User: The target is a bacterial Nmd3 N-terminal domain-containing protein.

Target sequence: MKVCSECNAVFDGRKWRSTPETDRHGVAVLEKTLCTACKRMRDKVVLGTVHLDGEVIASRSGEILRMIRHEEEIERARNHTSRILDIHSSGQKMTIRTVNSLLAIHIAKQFKQAFKGRIDIFKDSPGHRPRSKQDEGTISVKWMQNPQKQD

Starting minibinder: GEEEALRELAALARNRSAEGILEVLLEAADRFAEENEDEEDEAVDYFLYYFYYFLKTGKPPPPDNNPNYRRYFDFLGRYYRRNRARFAALLAA

Predicted starting complex, target first:
């Protein structure tokens, strides 16, 4: 049986479980290593990106950050690799990078349901520094607040 | 069979909004994850990559060394056939 040295997830032969329900059994743990999720965090592997752009991003940033972290918590219990690598904010823009694509899609849907806007799905733009092999399979979602009427 | 179901899905998804594409990606990925809990952690990542590529291009990506390549599309074809109306509703959103 393998245990992750960073997050204490347990490997069951195919999958890491992020629920450390296991009590300490000296015989139950044969090897310490890094789980898939913690390895991706260490290596800064980005498989999902959410770009948020709108006035609401600046004005309600605390609420938005709490919503994003809550979605991560829910999804991490369902899928161990659903973790946020980092969140960057500047003005009316916020970028969330995730170590799997599924979490990015979940965050984008939750945000879209909470805040009206437009959604686009794409590969990373040329403006990002490409990661060689690890860019394979990356999904990016952009949400933009609807244009306000002039006046 | 599954091949014809997938062609039907590709045609249905053509020229749909990003919102509709997001909805079907999420619907299928969540179901795949639920029905394949005993699969490797990476299985959902591969499924999403193959499904997104398929929705974007209308064709499956070239095969790679993933031993589950065919199984992901068999799952997708089966799930779509059982849920045609739901997929149509999600894509219309």
């Amino acid at each position: 049986m393998k245990v992750c040295s960073e997050c204490n997830a347990v490997f069951d032969g195919r999958k890491w479980r992020s629920t450390p329900e296991t009590d300490r059994h000296g015989v139950a743990v044969l090897e310490k290593t890094l789980c898939t999720a913690c390895k991706r965090m260490r290596d800064k592997v980005v498989l999902g990106t959410v770009h948020l752009d709108g006035e609401v991003i600046a004005s309600r940033s605390g609420e938005i950050l709490r919503m994003i972290r809550h979605e991560e918590e829910i999804e991490r219990a369902r899928n161990h690799t659903s973790r946020i690598l980092d969140i960057h904010s500047s003005g009316q823009k916020m970028t969330i990078r995730t170590v799997n694509s599924l979490l990015a899609i979940h965050i984008a849907k939750q945000f879209k349901q909470a805040f009206k806007g437009r959604i686009d799905i794409f590969k990373d733009s040329p403006g990002h520094r490409p990661r060689s092999k690890q860019d394979e399979g990356t999904i990016s979602v952009k949400w933009m607040q609807n244009p306000q009427k002039q006046d | 069979g599954e091949e014809e179901a997938l062609r039907e899905l590709a045609a249905l998804a053509r020229n749909r909004s990003a919102e509709g594409i997001l909805e079907v990606l999420l619907e299928a990925a969540d179901r795949f994850a639920e029905e394949n809990e005993d699969e490797e952690d990476e299985a959902v990542d591969y499924f999403l990559y193959y499904f997104y590529y398929f929705l974007k291009t209308g064709k499956p990506p070239p095969p790679d060394n993933n031993p589950n390549y065919r199984r992901y599309f068999d799952f997708l074809g089966r799930y779509y056939r059982r849920n045609r109306a739901r997929f149509a509703a999600l894509l219309a959103a």

All structures and binding outcomes here are computed rather than measured.

The binder's Glu40 grazes target Arg14, Asp45 pairs with Arg40 and touches Leu47, and Leu48 packs against Ser101, Leu102 and Ile105. Briefly: Glu40→Lys/Asp45→Ala/Leu48→Tyr and predicted binding?

Advisor: Little effect, so the starting design remains the incumbent. The binder adopts a different pose, with Ala45 against target Ser101 and Leu102, Tyr48 against Leu102, Ile105 and Ile121, and Lys40 free. New packing may offset the lost salt bridge.

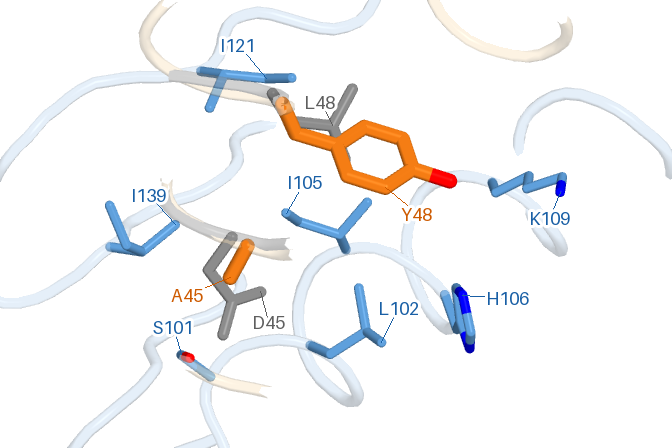
Leu48→Tyr/Asp45→Ala near target Ser101, Leu102 and Ile105, with the old binder overlaid on the new pose, old side chains gray, new ones orange and target residues blue. These views use one predicted model apiece and draw its polar contacts as dashes; the text counts only contacts that most of the models share.

User: Binder Leu22 rests on target Ile105, Lys109 and Ile121, Glu23 pairs with Lys109, and Glu34 brushes Arg78. Is Leu22→Glu/Glu23→Tyr/Glu34→Asp predicted to bind more strongly or more weakly than the incumbent?

Advisor: Far more weakly. No reliable pose emerges. Placing a charge against two isoleucines while removing a salt bridge is a plausible cause.

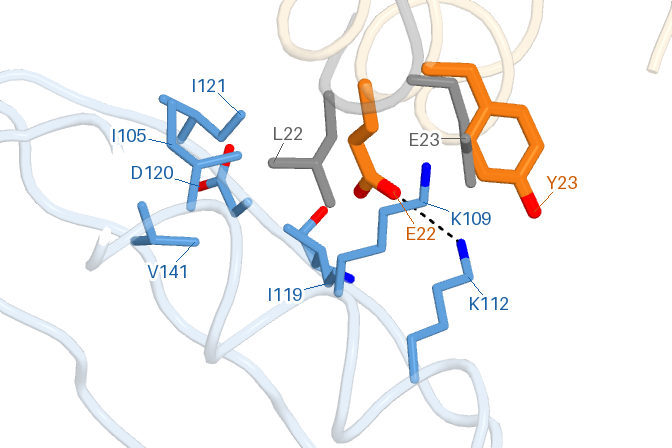
Leu22→Glu/Glu23→Tyr near target Ile105, Lys109 and Ile121.

User: Binder Glu19 touches target Lys112, and Leu26 touches Ile105, His106 and Lys109. Is Glu19→Arg/Leu26→Ile predicted to bind worse than the incumbent?

Advisor: No, they're comparable. Arg19 meets a like charge in target Lys112 but hydrogen-bonds to the Gly117 backbone, and Ile26 loses His106. A new salt bridge from binder Glu23 to Lys112 may compensate.

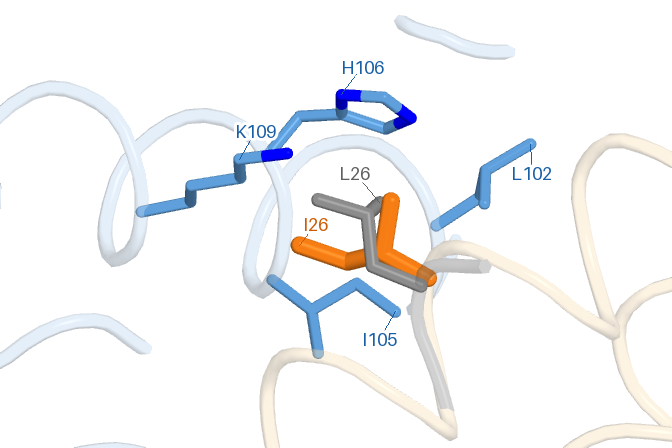
Leu26→Ile near target Ile105, His106 and Lys109.

User: Binder Ile21 packs against target Ile121, Glu23 pairs with Lys109, and Lys56 has no stable partner. What does Ile21→Asp/Glu23→Arg/Lys56→Ala do to predicted binding?

Advisor: It impairs it greatly. Asp21 only grazes target Ile121, while Arg23 and Ala56 make no lasting contact. Losing both a hydrophobic contact and an acid opposite Lys109 probably matters, and binder Asp30 also loses its hydrogen bond to target His106.

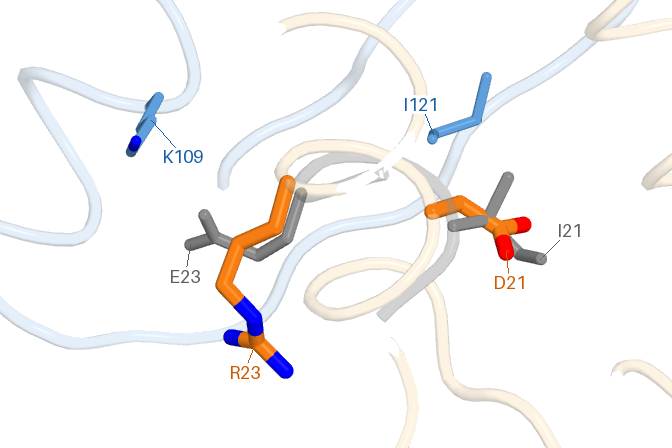
Glu23→Arg/Ile21→Asp near target Lys109 and Ile121.

User: Binder Leu22 and Leu48 both touch target Ile105, the first also reaching Lys109 and Ile121, the second Ser101 and Leu102. Which describes Leu22→Val/Leu48→Arg in the predictions, a stronger binder or a weaker one?

Advisor: A much weaker one, with no dependable pose. Valine shortens one hydrophobic side chain and arginine brings charge to a largely nonpolar surface, so either could be responsible.

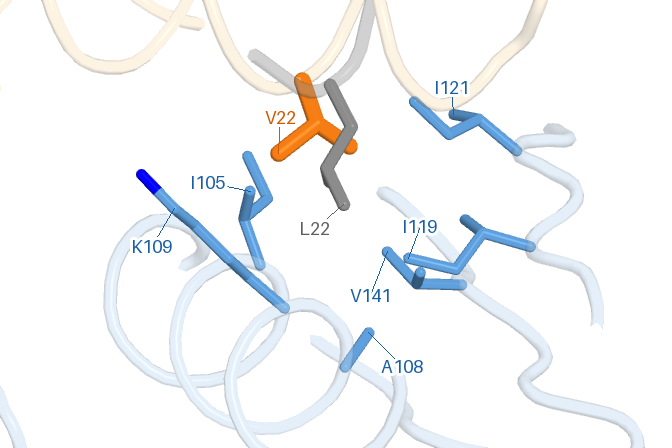
Leu22→Val near target Ile105, Lys109 and Ile121.

User: In a binder loop, Glu37 makes a backbone hydrogen bond with target Lys15, and Asp38 skims Arg14. Is Glu37→Gln/Asp38→Tyr expected to bind worse than the incumbent?

Advisor: No, about equally. Gln37 lies against target Lys15 and Tyr38 against Arg14. Neither acid formed a salt bridge, which may explain why their charges are dispensable.

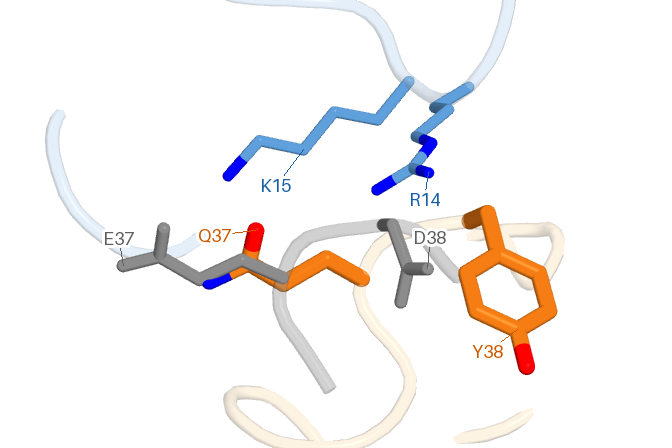
Glu37→Gln/Asp38→Tyr near target Arg14 and Lys15.

User: Binder Glu23 pairs with target Lys109 from a helix, while Asp38 just reaches Arg14. Briefly: Glu23→Pro/Asp38→Tyr and predicted binding?

Advisor: It falls sharply. Pro23 has no lasting contact, Tyr38 merely brushes target Arg14, and binder Ile21 leaves target Ile121. Since Tyr38 was tolerated in the previous variant, proline is the likelier cause: it removes the salt bridge and tends to distort helices.

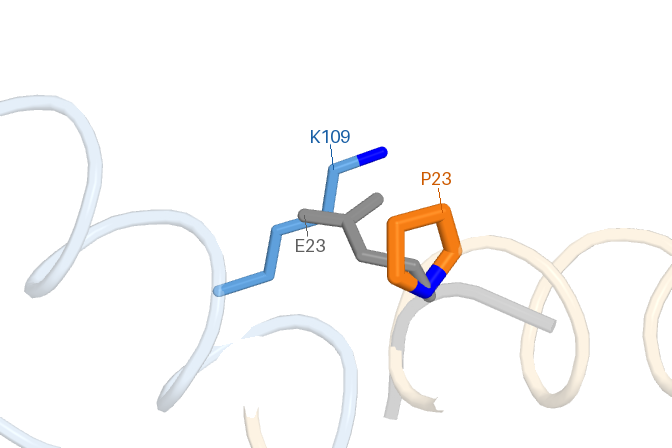
Glu23→Pro near target Lys109.

User: Binder Leu22, Glu23 and Leu26 all meet target Lys109. Both leucines also touch Ile105, with Leu22 reaching Ile121 and Leu26 His106. Is Leu22→Ile/Glu23→Met/Leu26→Phe a stronger or weaker predicted binder than the incumbent?

Advisor: A far weaker one. Ile22 trades target Ile105 and Lys109 for Ile119, Met23 touches Lys109 without pairing charges, and Phe26 keeps leucine's partners. Binder Asp30 loses its bond to target His106. Added hydrophobicity apparently cannot replace the original fit, though no substitution is isolated.

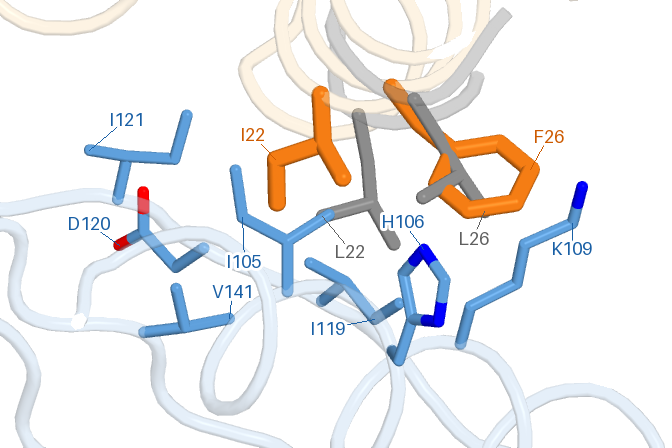
Leu22→Ile/Leu26→Phe near target Ile105, His106, Lys109 and Ile121.

User: Binder Ala33 has no stable contact, and Tyr52 packs against target Ile121 and Ile139. Is Ala33→Asp/Tyr52→Phe predicted to bind worse than the incumbent?

Advisor: No, it's better, and it becomes the incumbent. Asp33 forms a salt bridge with target Lys15 and a hydrogen bond with Asn79. Phe52 keeps both isoleucines and adds Phe122 and Lys123. The new polar anchor and the broader ring packing could each contribute.

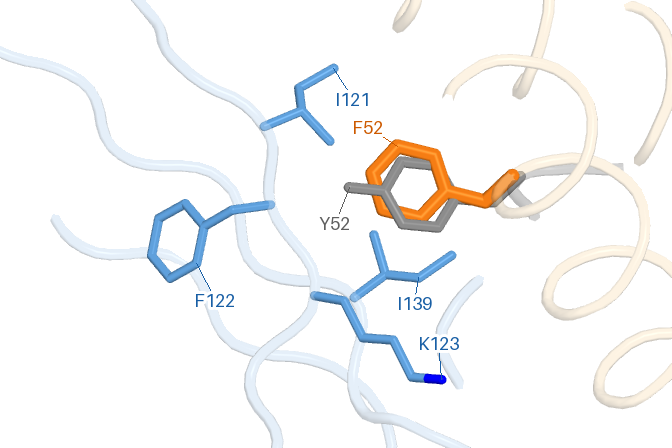
Tyr52→Phe near target Ile121, Phe122, Lys123 and Ile139.

User: Binder Glu19 now touches target Lys112 and Ile119, Leu48 touches Ser101, Leu102, Ile105 and Ile139, and Phe52 covers Ile121 through Lys123 plus Ile139. How does Glu19→Asp/Leu48→Phe/Phe52→Tyr affect predicted binding?

Advisor: It impairs it severely. Asp19 scarcely reaches its partners, Phe48 loses target Leu102 and Ile139, and Tyr52 hydrogen-bonds to the Ile121 backbone but loses Lys123. Phe48 may fit poorly, although the variant also undoes part of the last improvement.

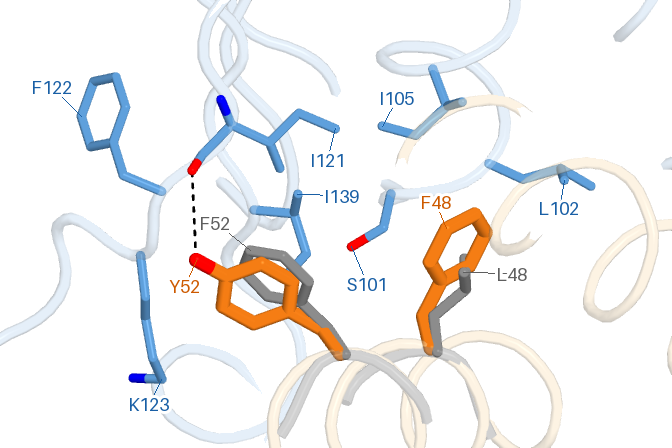
Phe52→Tyr/Leu48→Phe near target Leu102, Ile105, Ile121 and Ile139.

User: Binder Glu40 grazes target Arg14 and Lys15, and Asp45 pairs with Arg40 and touches Leu47. Is Glu40→Pro/Asp45→Glu expected to be stronger or weaker than the incumbent?

Advisor: Weaker. Pro40 stays marginal, while Glu45 keeps the salt bridge, hydrogen-bonds to target Thr81 and touches Asn100. These contacts don't explain the decline, but binder Asp30 and Asp33 lose their hydrogen bonds to target His106 and Asn79, which might.

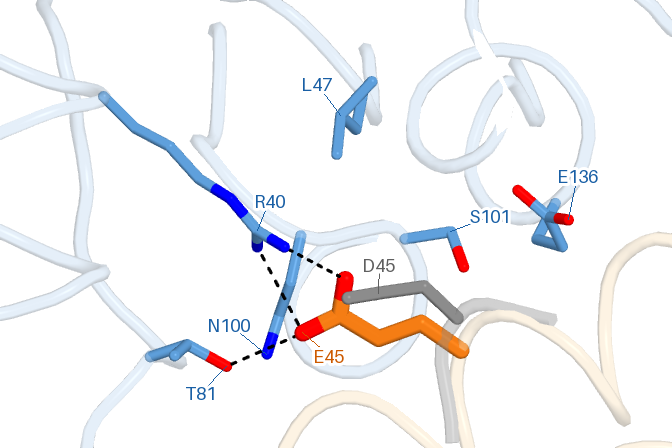
Asp45→Glu near target Arg40, Thr81 and Asn100.

User: Binder Leu25 touches target Ile105, Leu26 touches Ile105, His106 and Lys109, and Asp41 hydrogen-bonds to Thr36 beside Lys15 and Thr81. Is Leu25→Met/Leu26→Val/Asp41→Glu predicted to bind worse than the incumbent?

Advisor: No, it's better, and it takes over as incumbent. Met25 extends to target Ile121 and Ile139, and Val26 keeps all three partners. Glu41 retains the Thr36 bond, packs against Trp16 and hydrogen-bonds to its backbone. The longer reach at 25 and 41 probably helps, but the credit cannot be divided.

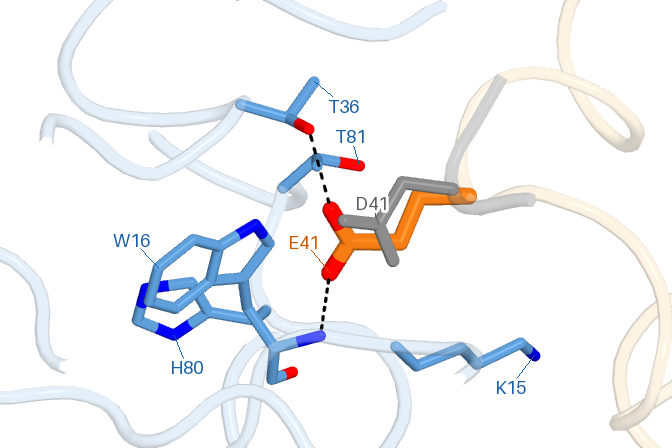
Asp41→Glu near target Lys15, Trp16, Thr36 and Thr81.

User: Binder Glu19 lies against target Lys112 and Ile119, and Leu48 against Ser101, Leu102 and Ile105. Briefly: Glu19→Ser/Leu48→Ile and predicted binding?

Advisor: No real effect, so the incumbent stays. Ser19 hydrogen-bonds to target Lys112, and Ile48 keeps leucine's partners while adding Ile139. An aliphatic side chain of equal size seems to serve just as well.

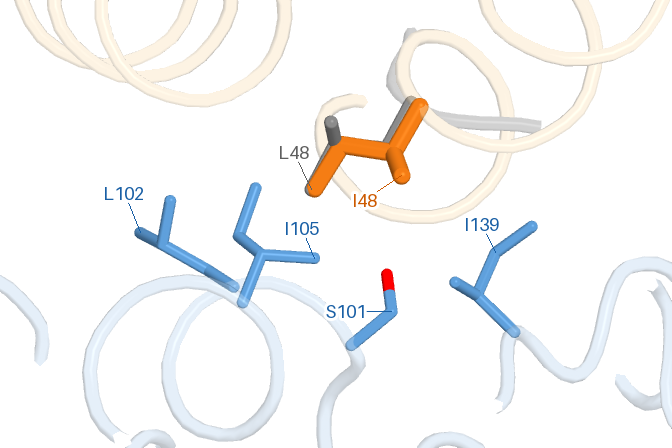
Leu48→Ile near target Ser101, Leu102, Ile105 and Ile139.

User: Binder Glu19 touches target Lys112 and Ile119, and the loop residue Asp64 skims Gln134. Is Glu19→Ser/Asp64→Pro a stronger or weaker predicted binder?

Advisor: Neither; it binds equivalently. Ser19 again hydrogen-bonds to target Lys112, and Pro64 has no lasting contact. Position 19 apparently needs no negative charge, and position 64 had little to lose.

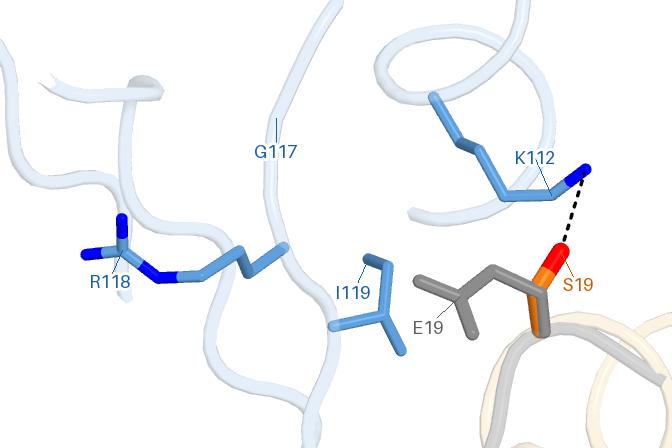
Glu19→Ser near target Lys112 and Ile119.

User: Binder Phe52 packs against target Ile121, Phe122 and Lys123, while Asn65 has no stable partner. Is Phe52→Trp/Asn65→Tyr expected to bind worse than the incumbent?

Advisor: No, they're comparable. Trp52 keeps those contacts and adds target Ile139, while Tyr65 stays unengaged. This strand surface seems to accommodate a larger ring without rewarding it.

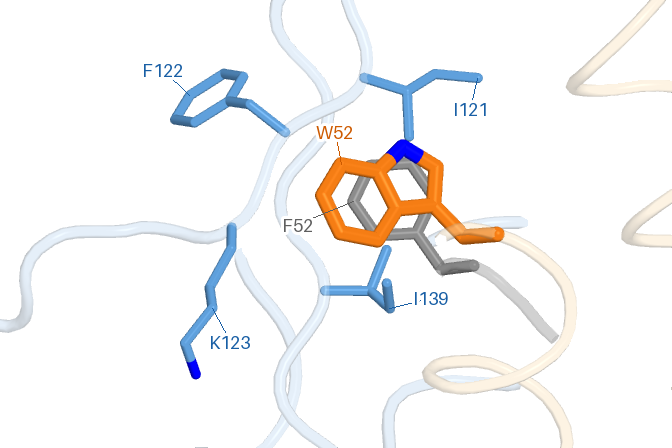
Phe52→Trp near target Ile121, Phe122, Lys123 and Ile139.

User: Binder Glu37 brushes target Arg14, Lys15 and Arg17, Asp38 brushes Arg14, and Val44 rests on Leu102. What does Glu37→Ile/Asp38→Asn/Val44→Ile do to predicted binding?

Advisor: Very little. Ile37 grazes target Lys15, Asn38 hydrogen-bonds to Arg14, and Ile44 stays on Leu102. The loop pair again looks permissive, and the extra carbon at 44 finds no new partner.

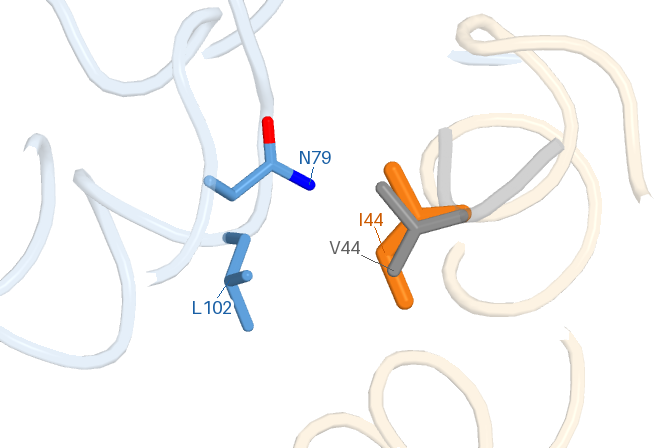
Val44→Ile near target Asn79 and Leu102.

User: Binder Asp30 pairs with target Arg78 and hydrogen-bonds to His106, despite nearby Glu75, and Leu48 packs against Ser101, Leu102 and Ile105. Is Asp30→Leu/Leu48→Phe predicted to be stronger or weaker than the incumbent?

Advisor: Much weaker. Leu30 touches target His106 but forfeits both polar bonds, and Phe48 again loses Leu102. Binder Met25 also leaves target Ile105. Relieving the repulsion from Glu75 apparently cannot make up for these losses. Phe48 is suspect, but size alone is no explanation, since Tyr48 was tolerated in a different pose.

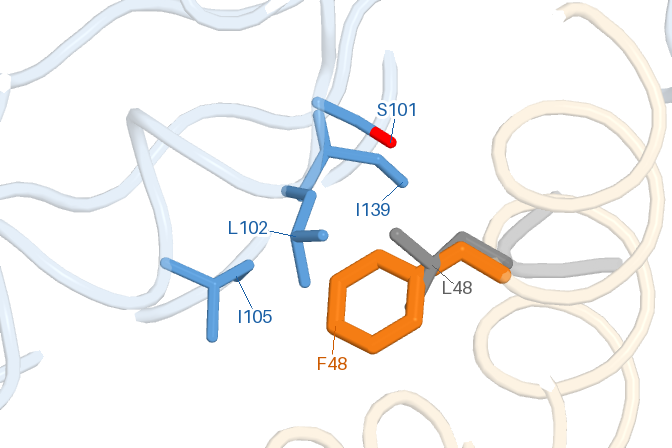
Leu48→Phe near target Ser101, Leu102 and Ile105.

User: Which design is best overall?

Advisor: The one carrying Leu25→Met/Leu26→Val/Ala33→Asp/Asp41→Glu/Tyr52→Phe. It is predicted to bind far better than the starting design, with a confidently modelled interface.

Final sequence: GEEEALRELAALARNRSAEGILEVMVEAADRFDEENEDEEEEAVDYFLYYFFYFLKTGKPPPPDNNPNYRRYFDFLGRYYRRNRARFAALLAA

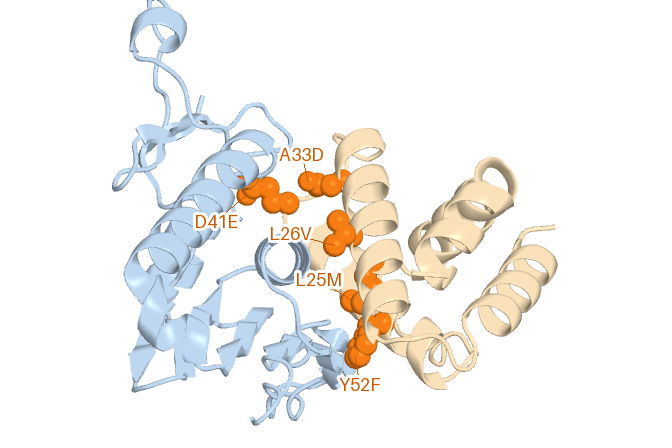
The final complex, with the target pale blue, the binder pale orange and side chains that differ from the start as orange spheres.

User: What does this target want from a binder?

Advisor: The predictions favor a hydrophobic center over target Leu102, Ile105, Ile121 and Ile139. On the binder, that means isoleucine at 21, leucine at 22, methionine at 25, a modest aliphatic residue at 26 and 44, leucine or isoleucine at 48, and phenylalanine or tryptophan at 52.

Around that center, they favor well-placed acids: binder Glu23 for target Lys109 and Lys112, Asp30 for Arg78 and His106, Asp33 for Lys15 and Asn79, Glu41 for Trp16 and Thr36, and Asp45 for Arg40. Binder positions 19, 37, 38, 64 and 65 appear more forgiving.

They disfavor charge at binder positions 21, 22 or 48, phenylalanine at 48, proline at 23, and replacing Leu22, Glu23 or Asp30. Every variant with such a change is predicted to bind far worse, though each carries other substitutions too, so the individual preferences remain inferences.